# Tuning an antibody against FliT

The target is FliT, a flagellar protein from a Rhodospirillales bacterium, and the sequence used here may cover just one domain. The binding site is a helical surface mixing hydrophobic and charged side chains.

Target sequence: MLTDLYAQLTRLHGDLQKLVAAPCRDDDAAQLFARIAAIERKIVTFPPETIDDAIIKLQMLRMEAGGDLPDWQRQMLGQVVSVLKREAGSRQPAAT

The binder is an antibody Fv, with its VH and VL chains each numbered sequentially.

Starting design: VH: QVQLQESGPGLVAPSQSLSITCTVSGFSLTDYSVNWVRQPPGKGLEWLGMIYLDGLTAYNSALKSRLSISKDNSKSQVFLKMNSLHTDDTARYYCARYSFGSLHYWGQGTTLTVSS VL: DIVLTQSPASLSASVGETVTITCRASGNIDGYVAWYQQKQGKSPQLLVYYAELLRDGVPSRFSGSGSGTQYSLKINSLQPDDFGSYYCQHGTGYPMTFGGGTKLEIK

In silico complex, binder last:
Amino acid sequence: MLTDLYAQLTRLHGDLQKLVAAPCRDDDAAQLFARIAAIERKIVTFPPETIDDAIIKLQMLRMEAGGDLPDWQRQMLGQVVSVLKREAGSRQPAAT
Amino acid sequence: QVQLQESGPGLVAPSQSLSITCTVSGFSLTDYSVNWVRQPPGKGLEWLGMIYLDGLTAYNSALKSRLSISKDNSKSQVFLKMNSLHTDDTARYYCARYSFGSLHYWGQGTTLTVSS
Amino acid sequence: DIVLTQSPASLSASVGETVTITCRASGNIDGYVAWYQQKQGKSPQLLVYYAELLRDGVPSRFSGSGSGTQYSLKINSLQPDDFGSYYCQHGTGYPMTFGGGTKLEIK
């Protein structure tokens, strides 16, 4: 389930921000980078199972491919993501 | 579209310091890390260091005492500084955007010649 | 730090041939391998990441494989435009390391 992996990725990026704000050991930074890399690889390779998974896949693909795609293709991907976000929102309870 | 462009002094004397600027467009430096790689003439690629999206830096251990990487997110610029230059530092210097374990986008590079 | 040993250091082959370049790591790198092509006077270009995934726009005659400490880049049906240098790279953030390179010359 990519949503759980994406949440973990977000937390690890927060942990990196804490290391930037305070003195840190090289081993601590290297461990966080390795954990981030492992989660990113799972998100790239794990097949999507839900609409939210598909949104995450498309957002990461759009960000990665942005410089290699013509503007009209990037715009089309953005339009697809917008529709999927509406469908995911209509199927999920409001966040607490 | 994603672009990176390096600019630097071209020619520098030994023992002096270097500053190279990487100007990026098509993405935000708050979202992606940028890496520095150099290539001496006729030789292979050597990783120098990186600055992560949140500002954390890491360096090639052999060069760490001479390197400093910083950035200005609002200007879309990454800076490479190197002290105590040697003629062995003559190389083409690249900045590149990291994604998914690799360097997906590269600048065209800028040549530094260290010569007396 | 992980050391990457590429072989061969140089290679000469004809258009239409199939070649394989290898990259051996000093320790297990778990498929965190990328391959780059660099043509004379140009920046490196990513071909393969995560050992076997082709970057968009890379022809399917390129393929990556391997596991553990041993990885390969295979080029089927060499084209005139394939000559240049090839580099493997390992990294999960930092530090990154590059192989020594393989120069591919097309006869």

Every structure here is computed, and every outcome rests on predictions rather than measured affinities.

## 1. VL Y94→F

VL Y94, in CDR-L3, rests against target A30 and F33. The Y94→F form is predicted to grip the target less tightly than the starting design, which we keep. No reliable pose emerges, so the contacts cannot explain the loss.

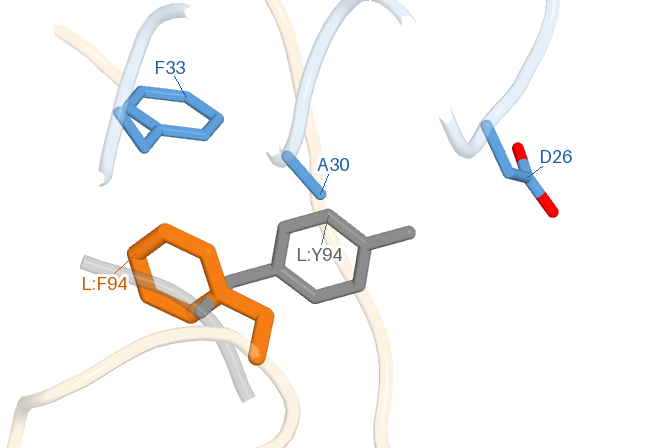
VL Y94→F laid onto the earlier pose near target D26, A30 and F33, with the old side chain gray, the new one orange and the target blue. The close-ups each come from a single predicted structure, whose polar contacts are dashed; only those that persist from model to model count as bonds in the text.

## 2. VL Y32→I

VL Y32, in CDR-L1, packs against target A37 and R41. With Y32→I, the binder is predicted to hold the target far more firmly, making this the best design so far. Isoleucine keeps both partners, and VL Y50 now reaches target T45. A compact hydrophobic group may fit better against the alanine and the arginine's carbon chain.

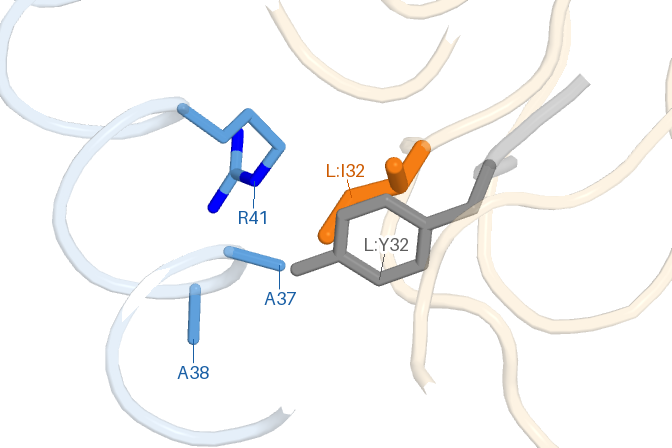
VL Y32→I with target A37, A38 and R41.

## 3. VH Y32→F

VH Y32, in CDR-H1, touches target M63 and G66 and hydrogen-bonds to their backbone. Against the best design so far, Y32→F is computed to be about equivalent, and is set aside. Phenylalanine leans on target E64 instead, perhaps offsetting the lost bonds.

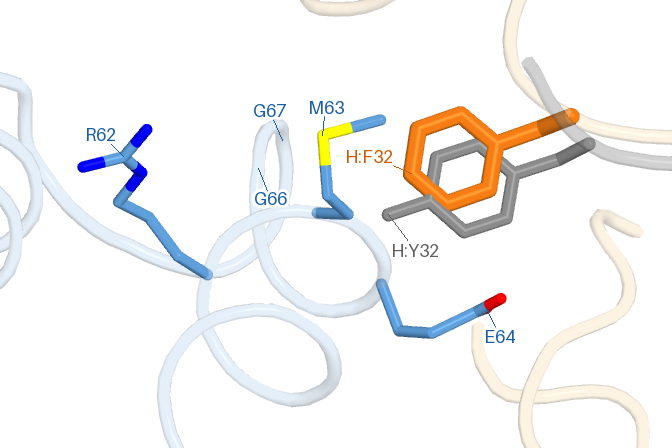
VH Y32→F with target M63, E64 and G66.

## 4. VH G26→Y

VH G26, in CDR-H1, shares a backbone hydrogen bond with target G67. Adding Y26 should make little difference to predicted binding, so glycine stays. The ring only grazes target G67, suggesting there is little here for extra bulk to engage.

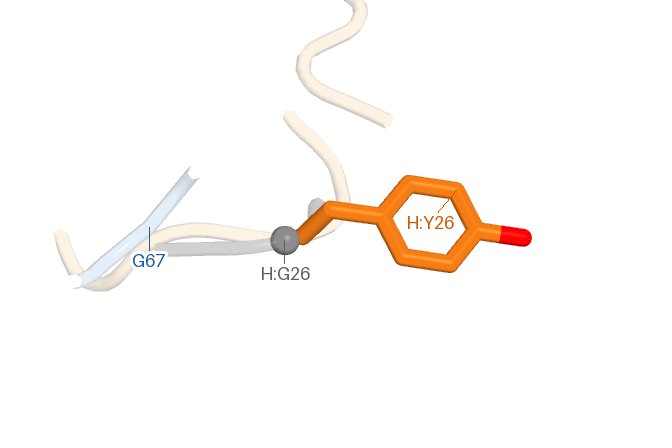
VH G26→Y with target G67.

## 5. VL Y50→E

VL Y50, in CDR-L2, lies across target R41, V44 and T45. Predicted binding deteriorates sharply after Y50→E, and tyrosine stays. The complex has no dependable pose. Glutamate could in principle pair with the arginine, but probably cannot replace the ring's broad packing surface.

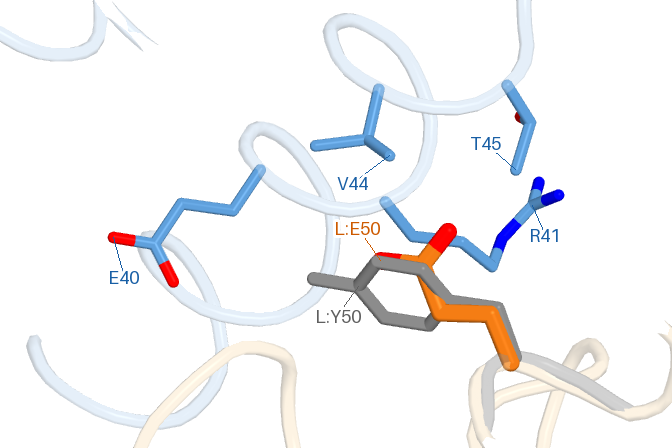
VL Y50→E laid onto the earlier pose near target E40, R41, V44 and T45.

## 6. VH F100→L

VH F100, in CDR-H3, contacts target V44, M60 and E64. The F100→L form is predicted to grip more tightly and is carried forward. Leucine retains only target E64, while VH L56 gains target L19 and VH A58 gains target F33. The smaller side chain may let CDR-H2 settle closer.

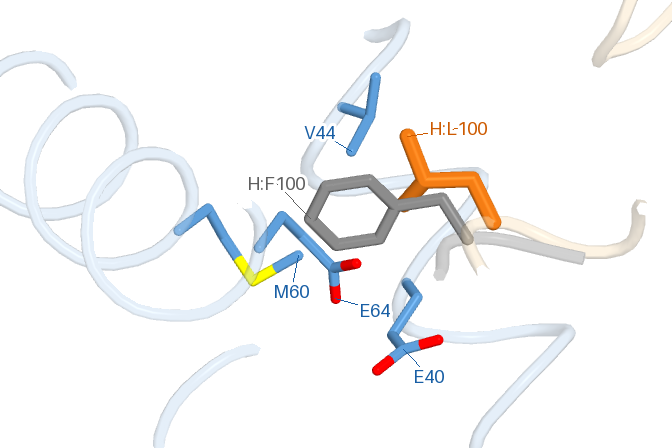
VH F100→L with target V44, M60 and E64.

## 7. VL Y94→M

VL Y94 now sits against target F33 and A34. With Y94→M, the binder is expected to hold about as firmly, so tyrosine remains. Methionine still touches target F33, suggesting that a flexible hydrophobic chain can stand in for the ring. Why phenylalanine fared worse in the starting design is unclear.

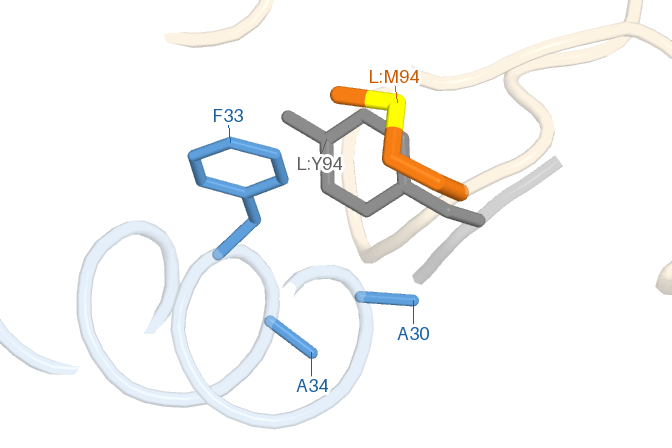
VL Y94→M with target A30, F33 and A34.

## 8. VL I32→T

VL I32 packs against target A37 and R41. Compared with the best design so far, I32→T is predicted to bind much more weakly, and is dropped. Threonine keeps target R41 but loses A37. It is branched like isoleucine, but shorter and polar, so it probably leaves this hydrophobic spot poorly covered.

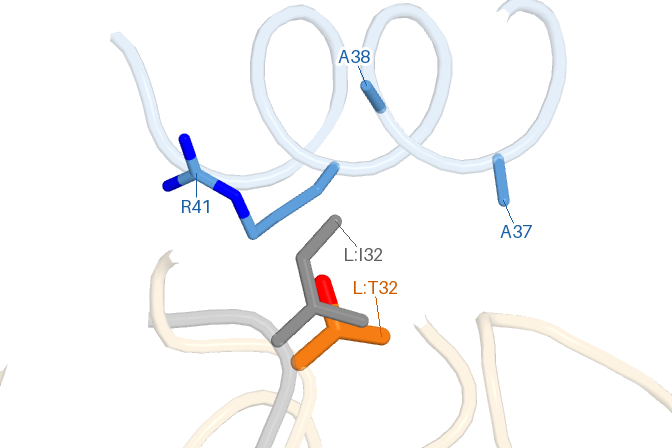
VL I32→T with target A37, A38 and R41.

## 9. VH Y52→H

VH Y52, in CDR-H2, hydrogen-bonds to target H13 and touches L16 and F33. Introducing H52 should tighten predicted binding, and we carry it forward. Histidine keeps only target F33, while VH Y32 gains a hydrogen bond to the backbone of target D68. A smaller ring may ease crowding, though the contacts offer no clear explanation.

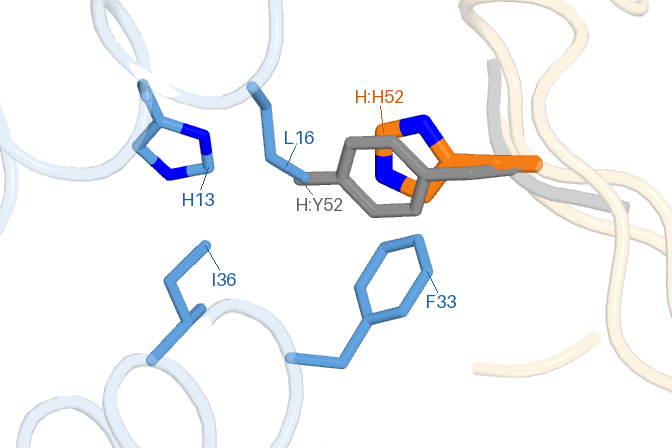
VH Y52→H with target H13, L16 and F33.

## 10. VL T92→A

VL T92, in CDR-L3, just brushes target A34 and A37. Modelled binding remains comparable after T92→A, and threonine is retained. Alanine is equally peripheral, so this side chain seems to contribute little.

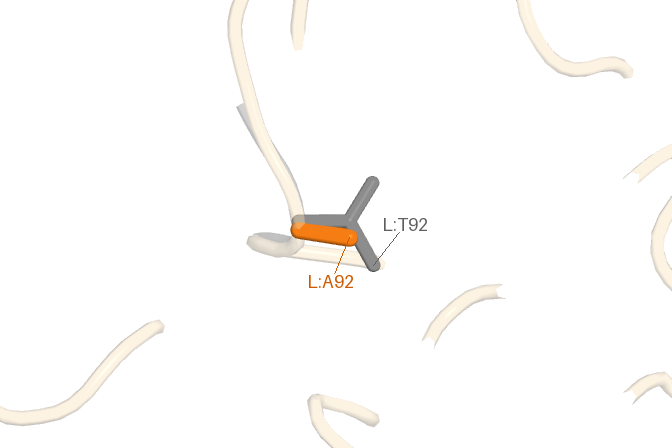
A close-up of VL T92→A.

## 11. VH D54→K

VH D54, in CDR-H2, rests on target V20. The D54→K form is predicted to grip about as tightly, and is not adopted. Lysine keeps that contact and hydrogen-bonds to target Q17, while VH L56 loses target L19. The sign of the charge appears unimportant beside these neutral residues.

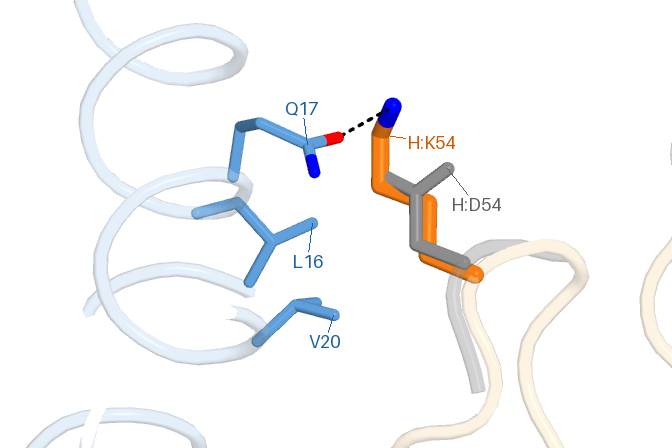
VH D54→K with target L16, Q17 and V20.

## 12. VH F27→Y, D31→S, L56→I and A58→L

In CDR-H1, VH F27 skims target D68 and VH D31 contacts target G67. In CDR-H2, VH L56 covers target L19, V20 and F33, while VH A58 has no consistent partner. With all four substitutions, the binder is predicted to hold more firmly, becoming the best design so far.

VH Y27 and S31 make only glancing contact. VH I56 trades target L19 for L16, and VH L58 reaches target D26, A30 and F33. Fuller hydrophobic coverage around target F33 is a plausible cause, but no single substitution can take the credit.

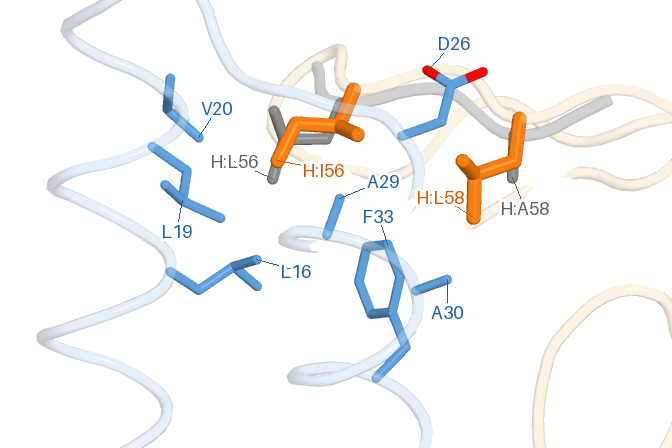
VH L56→I and A58→L with target L16, L19, V20, D26, A30 and F33.

## 13. VH L58→M

VH L58 spans target D26, A30 and F33. Next to the best design so far, L58→M is computed to be roughly equivalent, so leucine stays. Methionine loses target D26 but keeps the two hydrophobic partners, which are probably the more important ones.

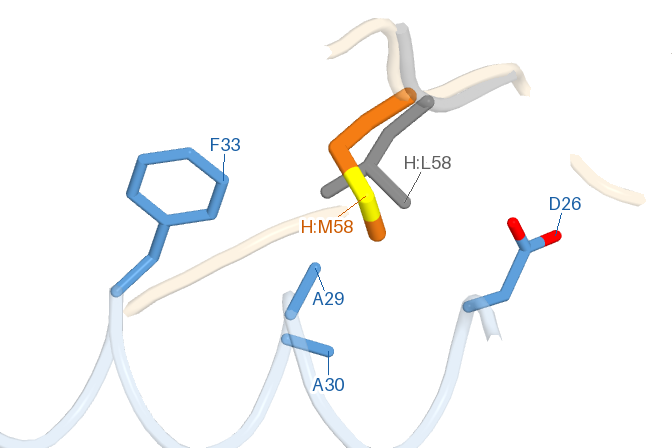
VH L58→M with target D26, A30 and F33.

## 14. VH Y32→F and L100→K, VL I32→V and L53→G

VH Y32 hydrogen-bonds to the backbone of target E64 and packs against E64, G67 and D68. VH L100 also touches target E64. VL I32 contacts target A37 and R41, and VL L53, in CDR-L2, grazes target V44 and T45. Together, these substitutions should weaken predicted binding, and none is kept.

VH K100 forms a salt bridge with target E64, but VH F32 loses that residue, VL V32 loses target A37, and VL G53 has no lasting contact. The missing A37 contact echoes design 8, though the four effects cannot be separated.

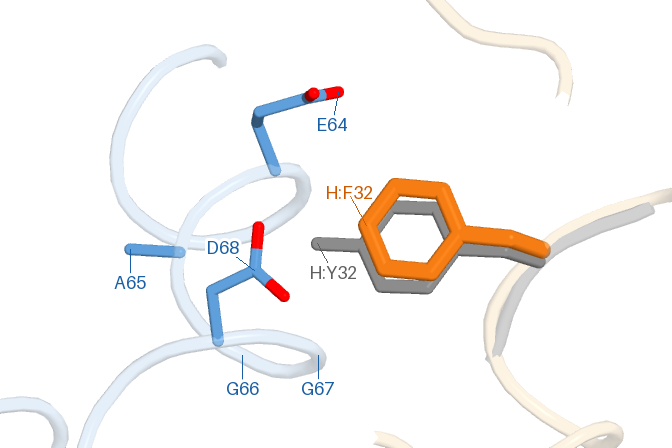
VH Y32→F with target E64, G67 and D68.

## 15. VL Y50→K

VL Y50 still covers target R41, V44 and T45. Predicted binding falls steeply after Y50→K, again without a trustworthy pose, so tyrosine remains. Lysine might repel the arginine, but glutamate fared badly too, making the loss of ring packing the likelier shared cause.

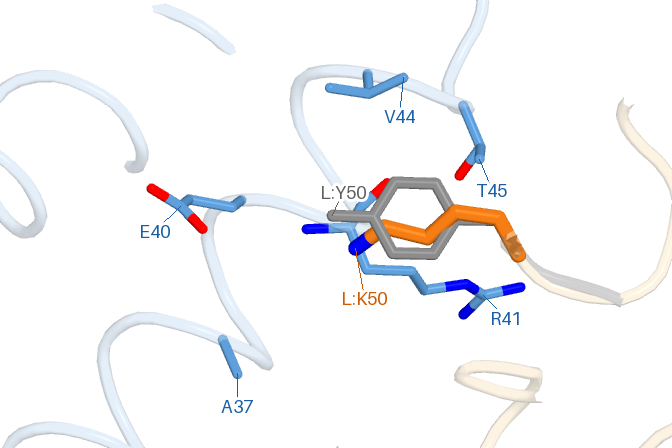
VL Y50→K laid onto the earlier pose near target E40, R41, V44 and T45.

## 16. VH R97→N

VH R97, in CDR-H3, forms a salt bridge with target D68. The R97→N form is predicted to grip less tightly, and arginine stays. Asparagine finds no stable partner, and VH Y32 loses target G67. A short, neutral side chain presumably cannot replace the charge pair.

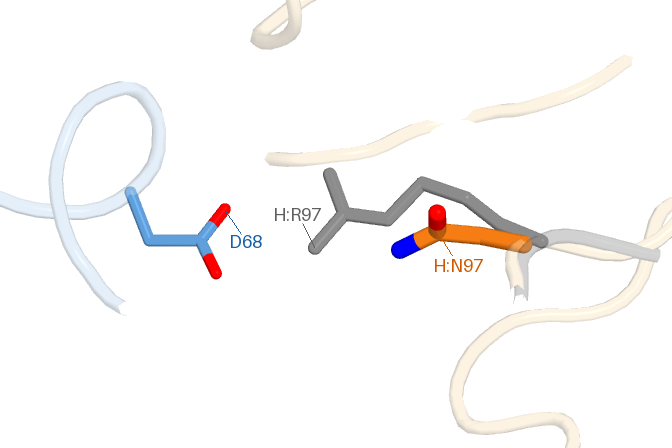
VH R97→N with target D68.

## What FliT wants from a binder

The best overall is design 12, carrying VL Y32→I and VH F27→Y, D31→S, Y52→H, L56→I, A58→L and F100→L. Its interface is modelled with confidence, and it is predicted to bind far better than the starting design.

Final design: VH: QVQLQESGPGLVAPSQSLSITCTVSGYSLTSYSVNWVRQPPGKGLEWLGMIHLDGITLYNSALKSRLSISKDNSKSQVFLKMNSLHTDDTARYYCARYSLGSLHYWGQGTTLTVSS VL: DIVLTQSPASLSASVGETVTITCRASGNIDGIVAWYQQKQGKSPQLLVYYAELLRDGVPSRFSGSGSGTQYSLKINSLQPDDFGSYYCQHGTGYPMTFGGGTKLEIK

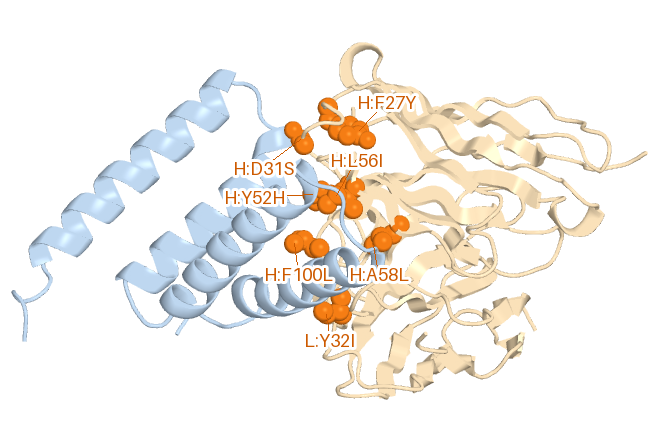
The final complex, with the target pale blue, the binder pale orange and side chains that differ from the start as orange spheres.

The predictions favor hydrophobic cover on two patches. Along target A37, R41, V44 and T45, they prefer isoleucine at VL 32 and tyrosine at VL 50. Around target F33, they favor histidine at VH 52, hydrophobic chains at VH 56 and 58, and tyrosine or methionine at VL 94, with VH M50 completing the cluster.

Near target E64 and D68, they favor leucine over phenylalanine at VH 100, an aromatic ring at VH 32, and the salt bridge from VH R97. VH K64 also pairs with target D26 and the VL D30 backbone bonds to target R41, though neither was varied.

VH 26, VH 54 and VL 92 appear tolerant. The predictions argue against either charge at VL 50, a small polar residue at VL 32, phenylalanine at VL 94 (tried only in the starting design), and giving up the arginine at VH 97.